# Nanobody design against ribosomal RNA large subunit methyltransferase E

Target, from Pseudomonadota: MLMIQKTPESLKVRKKSLSKSSKAWVQRQLRDPYVAKAQAEGFRARAAYKLLEIDEKFHILKQGQSVVDLGCAPGSWCQIAASRNCRVVGIDLLECDPMAGVTFIQDDFTTEQGYEKVKEAMKSEYVDLVLCDMAANTVGHKETDGLRTQALSELAVDFAINHLRKGGSFCTKLFMNGYEAEAKKKMATLFERVQLFKPESSRAESREIFLVCVNRK

Starting nanobody, numbered sequentially along the chain: QVQLQESGGGLVQAGGSLRLSCAASGRISSRLNLGWFRQAPGKEREFVATITRYLGIPYYTDSVKGRFTISRDNAKNTVYLQMNSLKPDDTAVYYCAALKFRIDGMYGESDVKYWGQGTQVTVSS

Folding the sequences together gives this model.
């Protein structure tokens, strides 16, 4: 069964028969400093730093925008957008805790029903920014997982093409599996600037990369 | 209404190649992909390949991976199936299809909204 969700960012603490909670804590901090940083800074998940890095380089997130976040749970990208006084619609299979300025939809974006709920919540025909950090739930087959993730990104591209205003921007997760270069080429016909970007906050073992598309033509 | 017109079928020797084309007329929903099914004599129609509209992500049934390549020309609303290293087992009527998107890639006839009329491919040994 496929689930649309962002990758969990919590470091798995290995539970051992040890009274060495200090060692486990240290290892958790060494393996994933962004988990601790997210907790200290009040973000719902470490994925927040991926969007902060993307925006630092590409400046796609502006004050007061209307934003759609595809695959939003637990809502860390929505947090950043809402802090910029954006009006946000987020959709995910998973429930998100409420957040001021954000309409959360618990539904499957891959269905007509989920798609229509997002459109209705937008309250307008177009938005300024579309974000997608969806990934297929994995079973350990890298090629298969990459193709499923790219398939979710295809629906995000379809949404952006139909609902992103001219001058708006789009960012979606892809999986590095050999198809990302063709995706960049195809999107460059539709956006003024298109780049592949791997945030430093992405985990080293992850094959995720982001396709960042600036200014819809 | 959407109409799908296949071309490129024919007779070919084992090891040879054929290229199928499917031109779609009419407006196809952005939530549908173009692809190919085939039906060998005495068998049920089976999925062969599809390709996503914007990112160009291909999906293949296992028996054709590495031998068949699907591609799409969005300007012409046309999908192509390049079939190389053909085997007698590839003999079938090949149908163009407009099919619902599926994340798991497990396509069947129930996912198809529009069918073409089919084109015969015969691979002789």
């Amino acid at each position: 069964m496929l689930m649309i969700q962002k990758t969990p960012e919590s470091l798995k603490v290995r539970k051992k028969s040890l009274s060495k909670s200090s060692k486990a804590w240290v290892q958790r901090q060494l393996r994933d400093p962004y988990v601790a940083k997210a907790q200290a800074e009040g973000f719902r998940a470490r994925a927040a730093y991926k969007l902060l890095e993307i925006d630092e380089k590409f400046h796609i997130l502006k004050q007061g925008q209307s934003v759609v976040d595809l695959g939003c749970a637990p809502g860390s990208w929505c947090q950043i957008a809402a802090s910029r006084n954006c009006r946000v619609v987020g959709i995910d299979l998973l429930e998100c805790d409420p957040m001021a300025g954000v309409t959360f939809i618990q539904d499957d974006f891959t269905t007509e029903q989920g798609y229509e709920k997002v459109k209705e919540a937008m309250k307008s025909e177009y938005v300024d920014l579309v974000l997608c950090d969806m990934a297929a739930n994995t079973v350990g087959h890298k090629e298969t997982d990459g193709l499923r993730t790219q398939a979710l990104s295809e629906l995000a591209v379809d949404f952006a093409i139909n609902h992103l205003r001219k001058g708006g921007s789009f960012c979606t997760k892809l999986f590095m599996n050999g198809y990302e270069a063709e995706a960049k080429k195809k999107m460059a016909t539709l956006f003024e600037r298109v780049q592949l970007f791997k945030p430093e906050s992405s985990r080293a073992e992850s094959r995720e990369i982001f396709l960042v598309c600036v200014n819809r033509k | 209404q959407v109409q799908l017109q296949e071309s490129g079928g024919g007779l070919v020797q084992a090891g040879g190649s054929l290229r199928l084309s499917c031109a779609a007329s009419g407006r196809i929903s952005s939530r549908l992909n173009l692809g190919w099914f085939r039906q060998a004599p005495g068998k049920e129609r089976e999925f062969v390949a599809t390709i996503t509209r914007y990112l160009g992500i291909p999906y293949y049934t296992d028996s054709v991976k590495g031998r068949f390549t699907i591609s799409r020309d969005n300007a012409k609303n046309t999908v192509y199936l390049q079939m190389n290293s053909l085997k007698p087992d590839d003999t079938a009527v090949y149908y163009c299809a407009a099919l619902k998107f599926r994340i798991d890639g497990m396509y069947g006839e129930s996912d198809v909204k529009y069918w073409g009329q089919g084109t015969q491919v015969t691979v002789s040994s």

All structures were modelled, and the effects on binding were predicted from those models rather than measured.

## CDR1 and CDR3 near the target's Thr110

Round 1 changed the binder's Arg31 to Lys and Asp104 to Asn, leaving predicted binding essentially unchanged. Arg31 had hydrogen-bonded to the backbone of the target's Phe109 and Thr110, paired with Glu112 and packed against Tyr115. Lysine instead formed a salt bridge with Asp158, which may have compensated. Position 104 only grazed the target's Arg148 either way.

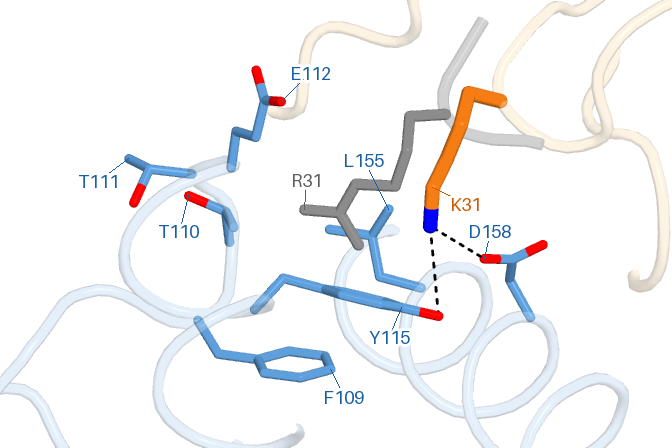
Arg31 to Lys near Thr110, Glu112 and Asp158, with the old side chain gray, the new one orange and target residues blue. The close-ups each come from a single predicted structure, whose polar contacts are dashed; the text follows the consensus of the predictions, so the two can differ.

Round 2, Gly56 to Asn and Ile103 to Ser, scored level with the reference, still the starting design. Serine gave up isoleucine's packing against the target's Thr110, Ala151 and Leu152, while position 56 remained peripheral. The contacts do not explain why that loss was tolerated.

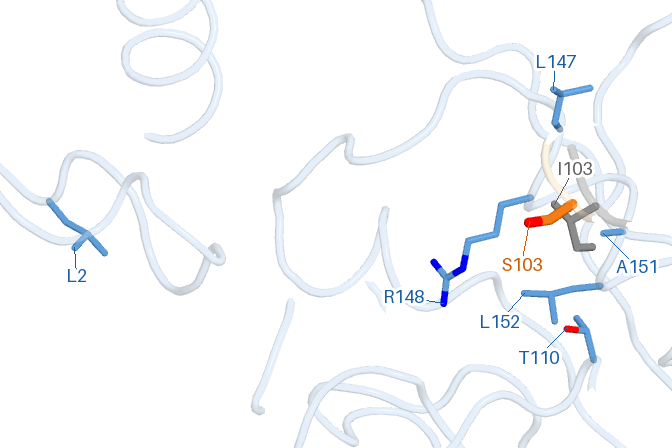
Ile103 to Ser beside the target's Thr110, Ala151 and Leu152.

In round 3, Arg31 to His and Asp104 to Tyr made little difference to predicted binding. Histidine replaced arginine's polar bonds with packing against the target's Thr110 to Glu112 stretch and Leu155, and kept the Tyr115 contact. Tyr104 reached the target's Thr144, and the binder's Ser29 hydrogen-bonded to Glu112. Gains and losses apparently balanced.

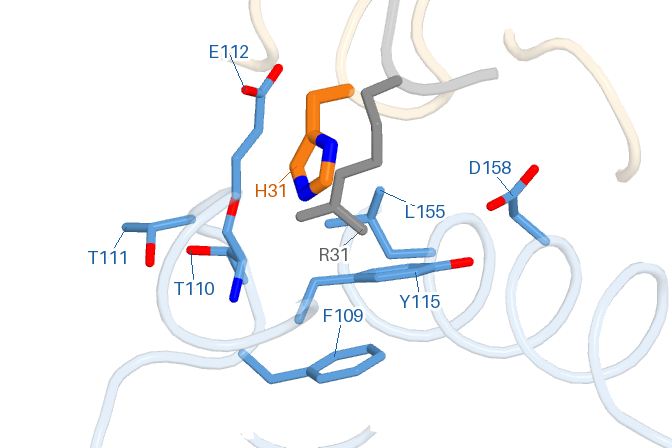
Arg31 to His among the target's Thr110, Glu112, Tyr115 and Leu155.

## CDR2 along the Glu154 helix, and position 31

Round 4 combined Tyr54 to Lys with Tyr59 to Phe, and predicted binding held steady. Lysine's long chain preserved packing along the target's Glu154, Val157, Asp158 and Ile161, and its charge paired with Asp158. Lacking a hydroxyl, Phe59 exchanged a hydrogen bond to the target's Leu147 backbone for packing on Leu147 and Ala151.

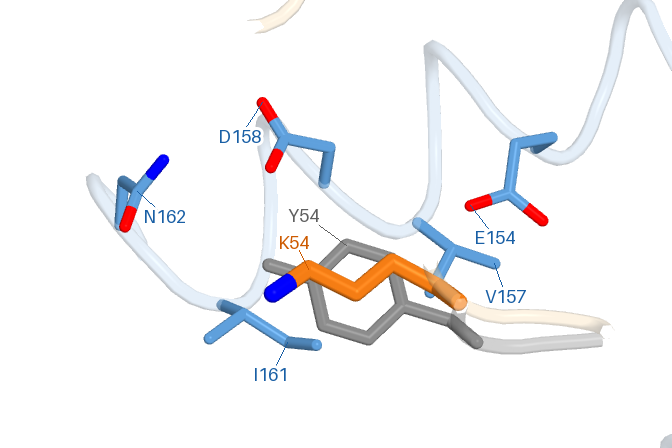
Tyr54 to Lys against the target's Val157, Asp158 and Ile161.

Arg53 to Phe and Leu55 to Ser, in round 5, also scored about the same as the reference. Position 53 bound the target's Glu154 through its backbone, which phenylalanine could do equally well. Ser55 lost leucine's packing, including that on Val157, Ala183 and Met187, but added a possibly compensating hydrogen bond to Glu154.

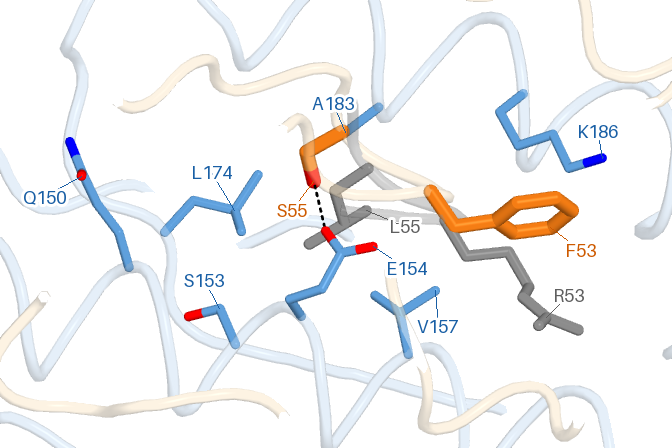
Leu55 to Ser and Arg53 to Phe near the target's Glu154, Val157 and Ala183.

Round 6 tried Leu55 to Arg and Pro58 to Ile, giving a far poorer predicted binder. No reliable pose emerged. A long, charged arginine may fit badly in the largely nonpolar site Leu55 had occupied, although removing the proline that rested on the target's Tyr179 could also have mattered.

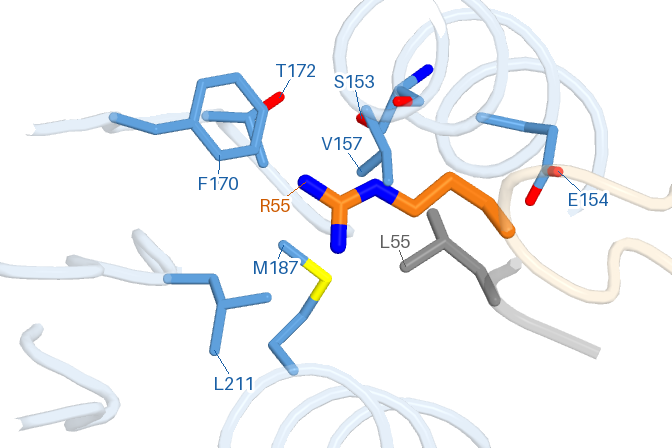
Leu55 to Arg, laid onto the earlier design's pose, near the target's Val157, Met187 and Leu211.

With Thr52 to His and Leu55 to His in round 7, predicted binding was sharply reduced. The placement was again uncertain. Both original residues had packed against and hydrogen-bonded to the target's Glu154, and two rigid rings may have crowded it.

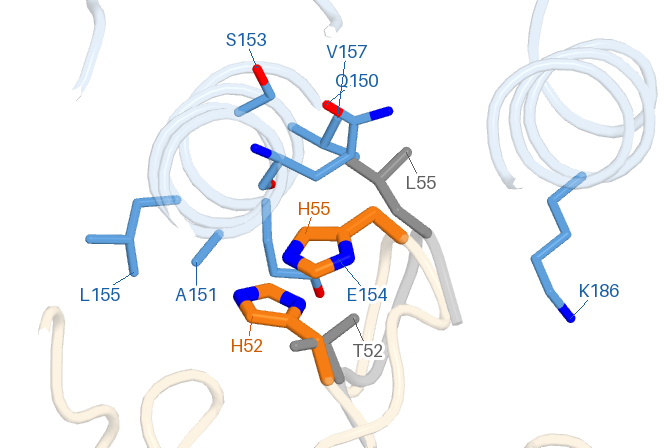
Leu55 to His and Thr52 to His, laid onto the earlier design's pose, around the target's Glu154.

Round 8, Arg31 to Leu and Thr52 to Asn, scored below the reference. Leucine cannot make arginine's side-chain hydrogen bonds, and asparagine may not reproduce threonine's fit against the target's Glu154. Without a dependable pose, both explanations were tentative, and the starting design remained the reference.

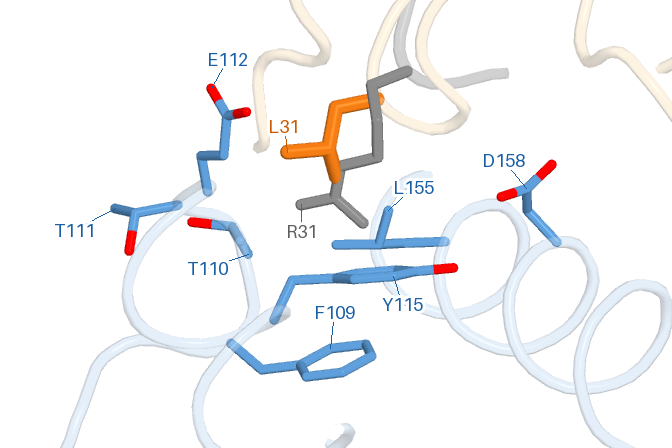
Arg31 to Leu near the target's Phe109, Thr110 and Glu112.

## CDR2 and CDR3 around Ala151 and Glu154

Round 9 introduced Ile57 to Leu and Phe101 to Leu, and predicted binding improved. Leu57 kept contact with the target's Gln150 and added Tyr179. Leu101 retained the packing on Ala151 and Leu155 and also met Glu154, while the binder's Ile103 settled against Arg148. The leucines may have fitted the helix surface more closely, though their contributions were not separated. This design became the reference.

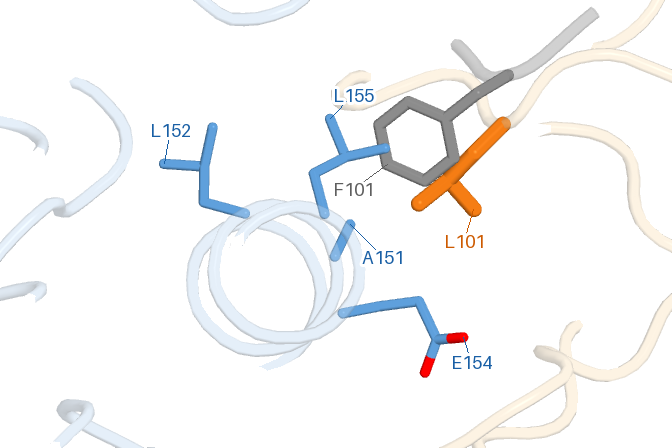
Phe101 to Leu against the target's Ala151, Glu154 and Leu155.

In round 10, Tyr54 to Val and Gly56 to Thr scored far below the new reference. The shorter valine still touched the target's Val157 and Ile161 but lost packing on Glu154 and Asp158, along with a hydrogen bond to Asp158. Thr56 pressed against Lys186, and the binder's Leu55 and Tyr59 each lost contact with part of the target. Since lysine had been tolerated at 54, reach may matter more there than aromaticity, but threonine could also have strained the loop.

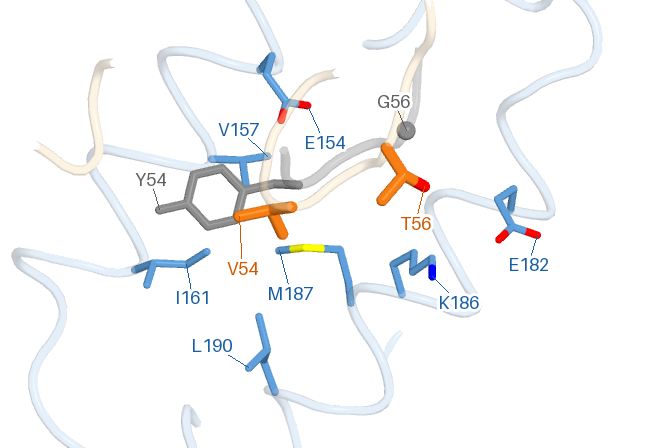
Tyr54 to Val and Gly56 to Thr near the target's Val157, Ile161 and Lys186.

Round 11's substitutions, Leu101 to Arg and Arg102 to Gly, were expected to hurt binding greatly. Arg101 made no lasting contact where leucine had covered the target's Ala151, Glu154 and Leu155, suggesting a preference for nonpolar side chains. Position 102 hardly met the target either way, though glycine might have loosened CDR3.

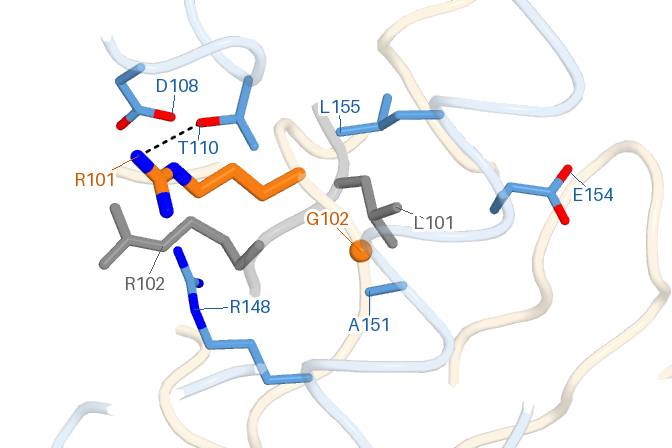
Leu101 to Arg and Arg102 to Gly near the target's Ala151, Glu154 and Leu155.

## CDR1 near Asn162, with the CDR2 and CDR3 faces

Round 12 changed Ser30 to Ile and Pro58 to Lys, producing a better predicted binder. Ile30 replaced serine's hydrogen bonds to the target's Asp158 and Asn162 with packing on Asn162, and Lys58 largely let go of Tyr179. The binder's Leu57 gained contact with Ala151, while Tyr54 and Tyr59 lost hydrogen bonds. Exposed hydrogen bonds compete with water and may have been worth little, but the contacts do not clearly explain the gain. Both substitutions entered the reference.

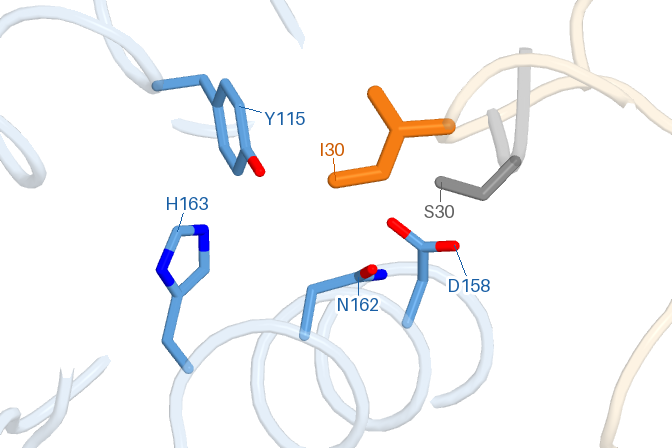
Ser30 to Ile beside the target's Tyr115, Asp158 and Asn162.

Arg31 to Gly and Leu55 to Phe reduced predicted binding in round 13. Glycine gave up the target's Phe109 backbone and Tyr115, bonding to Asp158 through its own backbone instead. Phe55 reached farther than leucine, to Leu174, Met187 and Leu211. Either that extra packing did not offset the missing arginine, or the ring itself was a poor fit.

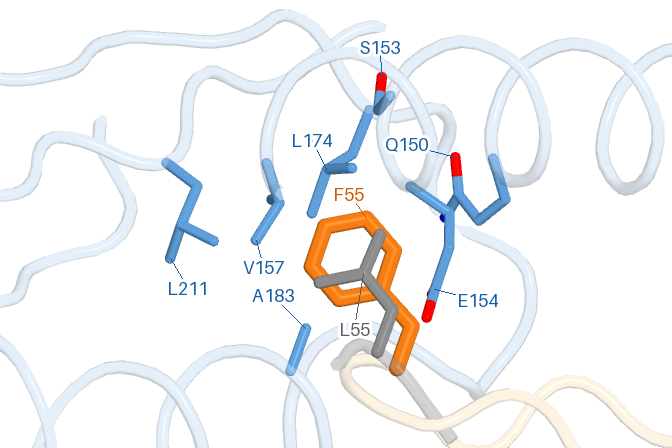
Leu55 to Phe among the target's Val157, Leu174, Ala183 and Leu211.

Round 14, Ile30 to Leu and Ile103 to Ala, gave a poorer predicted binder. Leu30 still packed on the target's Asn162, but Ala103 lost the packing on Thr110, Arg148, Ala151 and Leu152, and the binder's Leu57 slipped off Ala151. Those losses are a plausible cause, although serine had been tolerated at 103 in an earlier background.

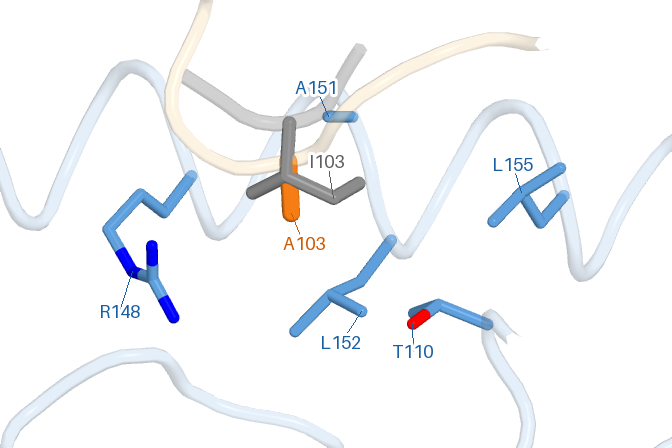
Ile103 to Ala near the target's Thr110, Arg148, Ala151 and Leu152.

For Arg27 to Phe and Arg53 to Lys in round 15, predicted binding was about the same, and neither was kept. Position 27 had no stable contact before or after. Lys53 retained the backbone hydrogen bond to the target's Glu154, again suggesting that this side chain mattered little.

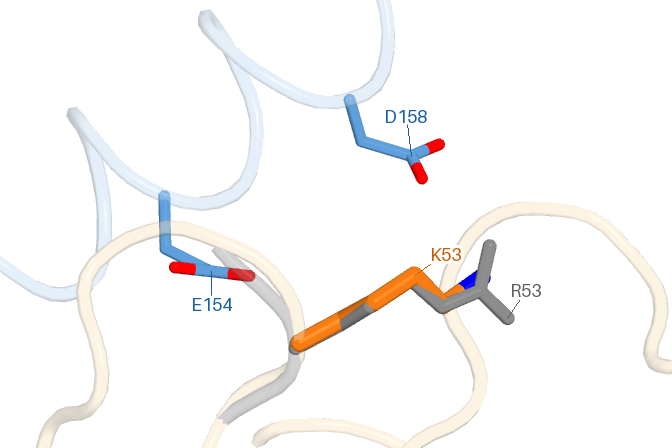
Arg53 to Lys near the target's Glu154 and Asp158.

Round 16 paired Ser29 to Gly with Tyr59 to Arg and scored above the reference. Arg59 packed against the target's Leu147, which tyrosine had by then only brushed. The binder's Leu55 gained packing and a backbone hydrogen bond with Gln150, while Leu57 left Tyr179. CDR2 may have seated better, though Gly29, without steady contacts of its own, could have helped indirectly. Both were kept.

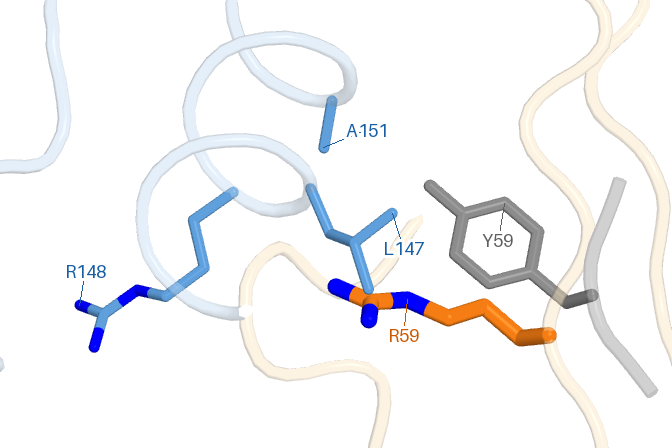
Tyr59 to Arg beside the target's Leu147, Arg148 and Ala151.

## The whole interface

The best design carried Gly29, Ile30, Leu57, Lys58, Arg59 and Leu101. It was a far better predicted binder than the start, with a confidently modelled interface.

Final sequence: QVQLQESGGGLVQAGGSLRLSCAASGRIGIRLNLGWFRQAPGKEREFVATITRYLGLKRYTDSVKGRFTISRDNAKNTVYLQMNSLKPDDTAVYYCAALKLRIDGMYGESDVKYWGQGTQVTVSS

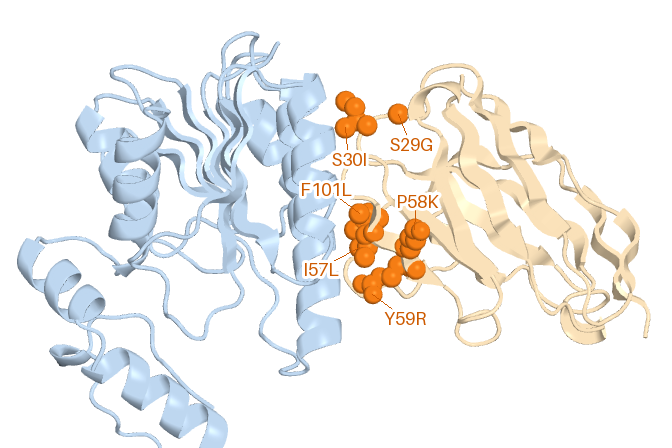
The final complex, with the target pale blue, the binder pale orange and side chains that differ from the start as orange spheres.

The predictions favored a binder that covers the target's helix from Leu147 to Asn162. At its center, Glu154 took hydrogen bonds from the binder's Thr52 and the backbone of residues 53 to 55. Favored side chains were threonine at 52, a long one at 54 and leucine at 55, although serine was tolerated there. Leu57, Leu101 and Ile103 provided aliphatic packing around the target's Ala151, with Arg59 against Leu147. In CDR1, the preference was for aliphatic Ile30 by the target's Tyr115 and Asn162, and a sizeable hydrogen-bonding residue at 31.

With the caveat that every substitution was tested in a pair, the predictions argued against arginine or rings at 55, larger residues at 52, valine at 54 together with threonine at 56, leucine or glycine at 31, arginine at 101 and alanine at 103.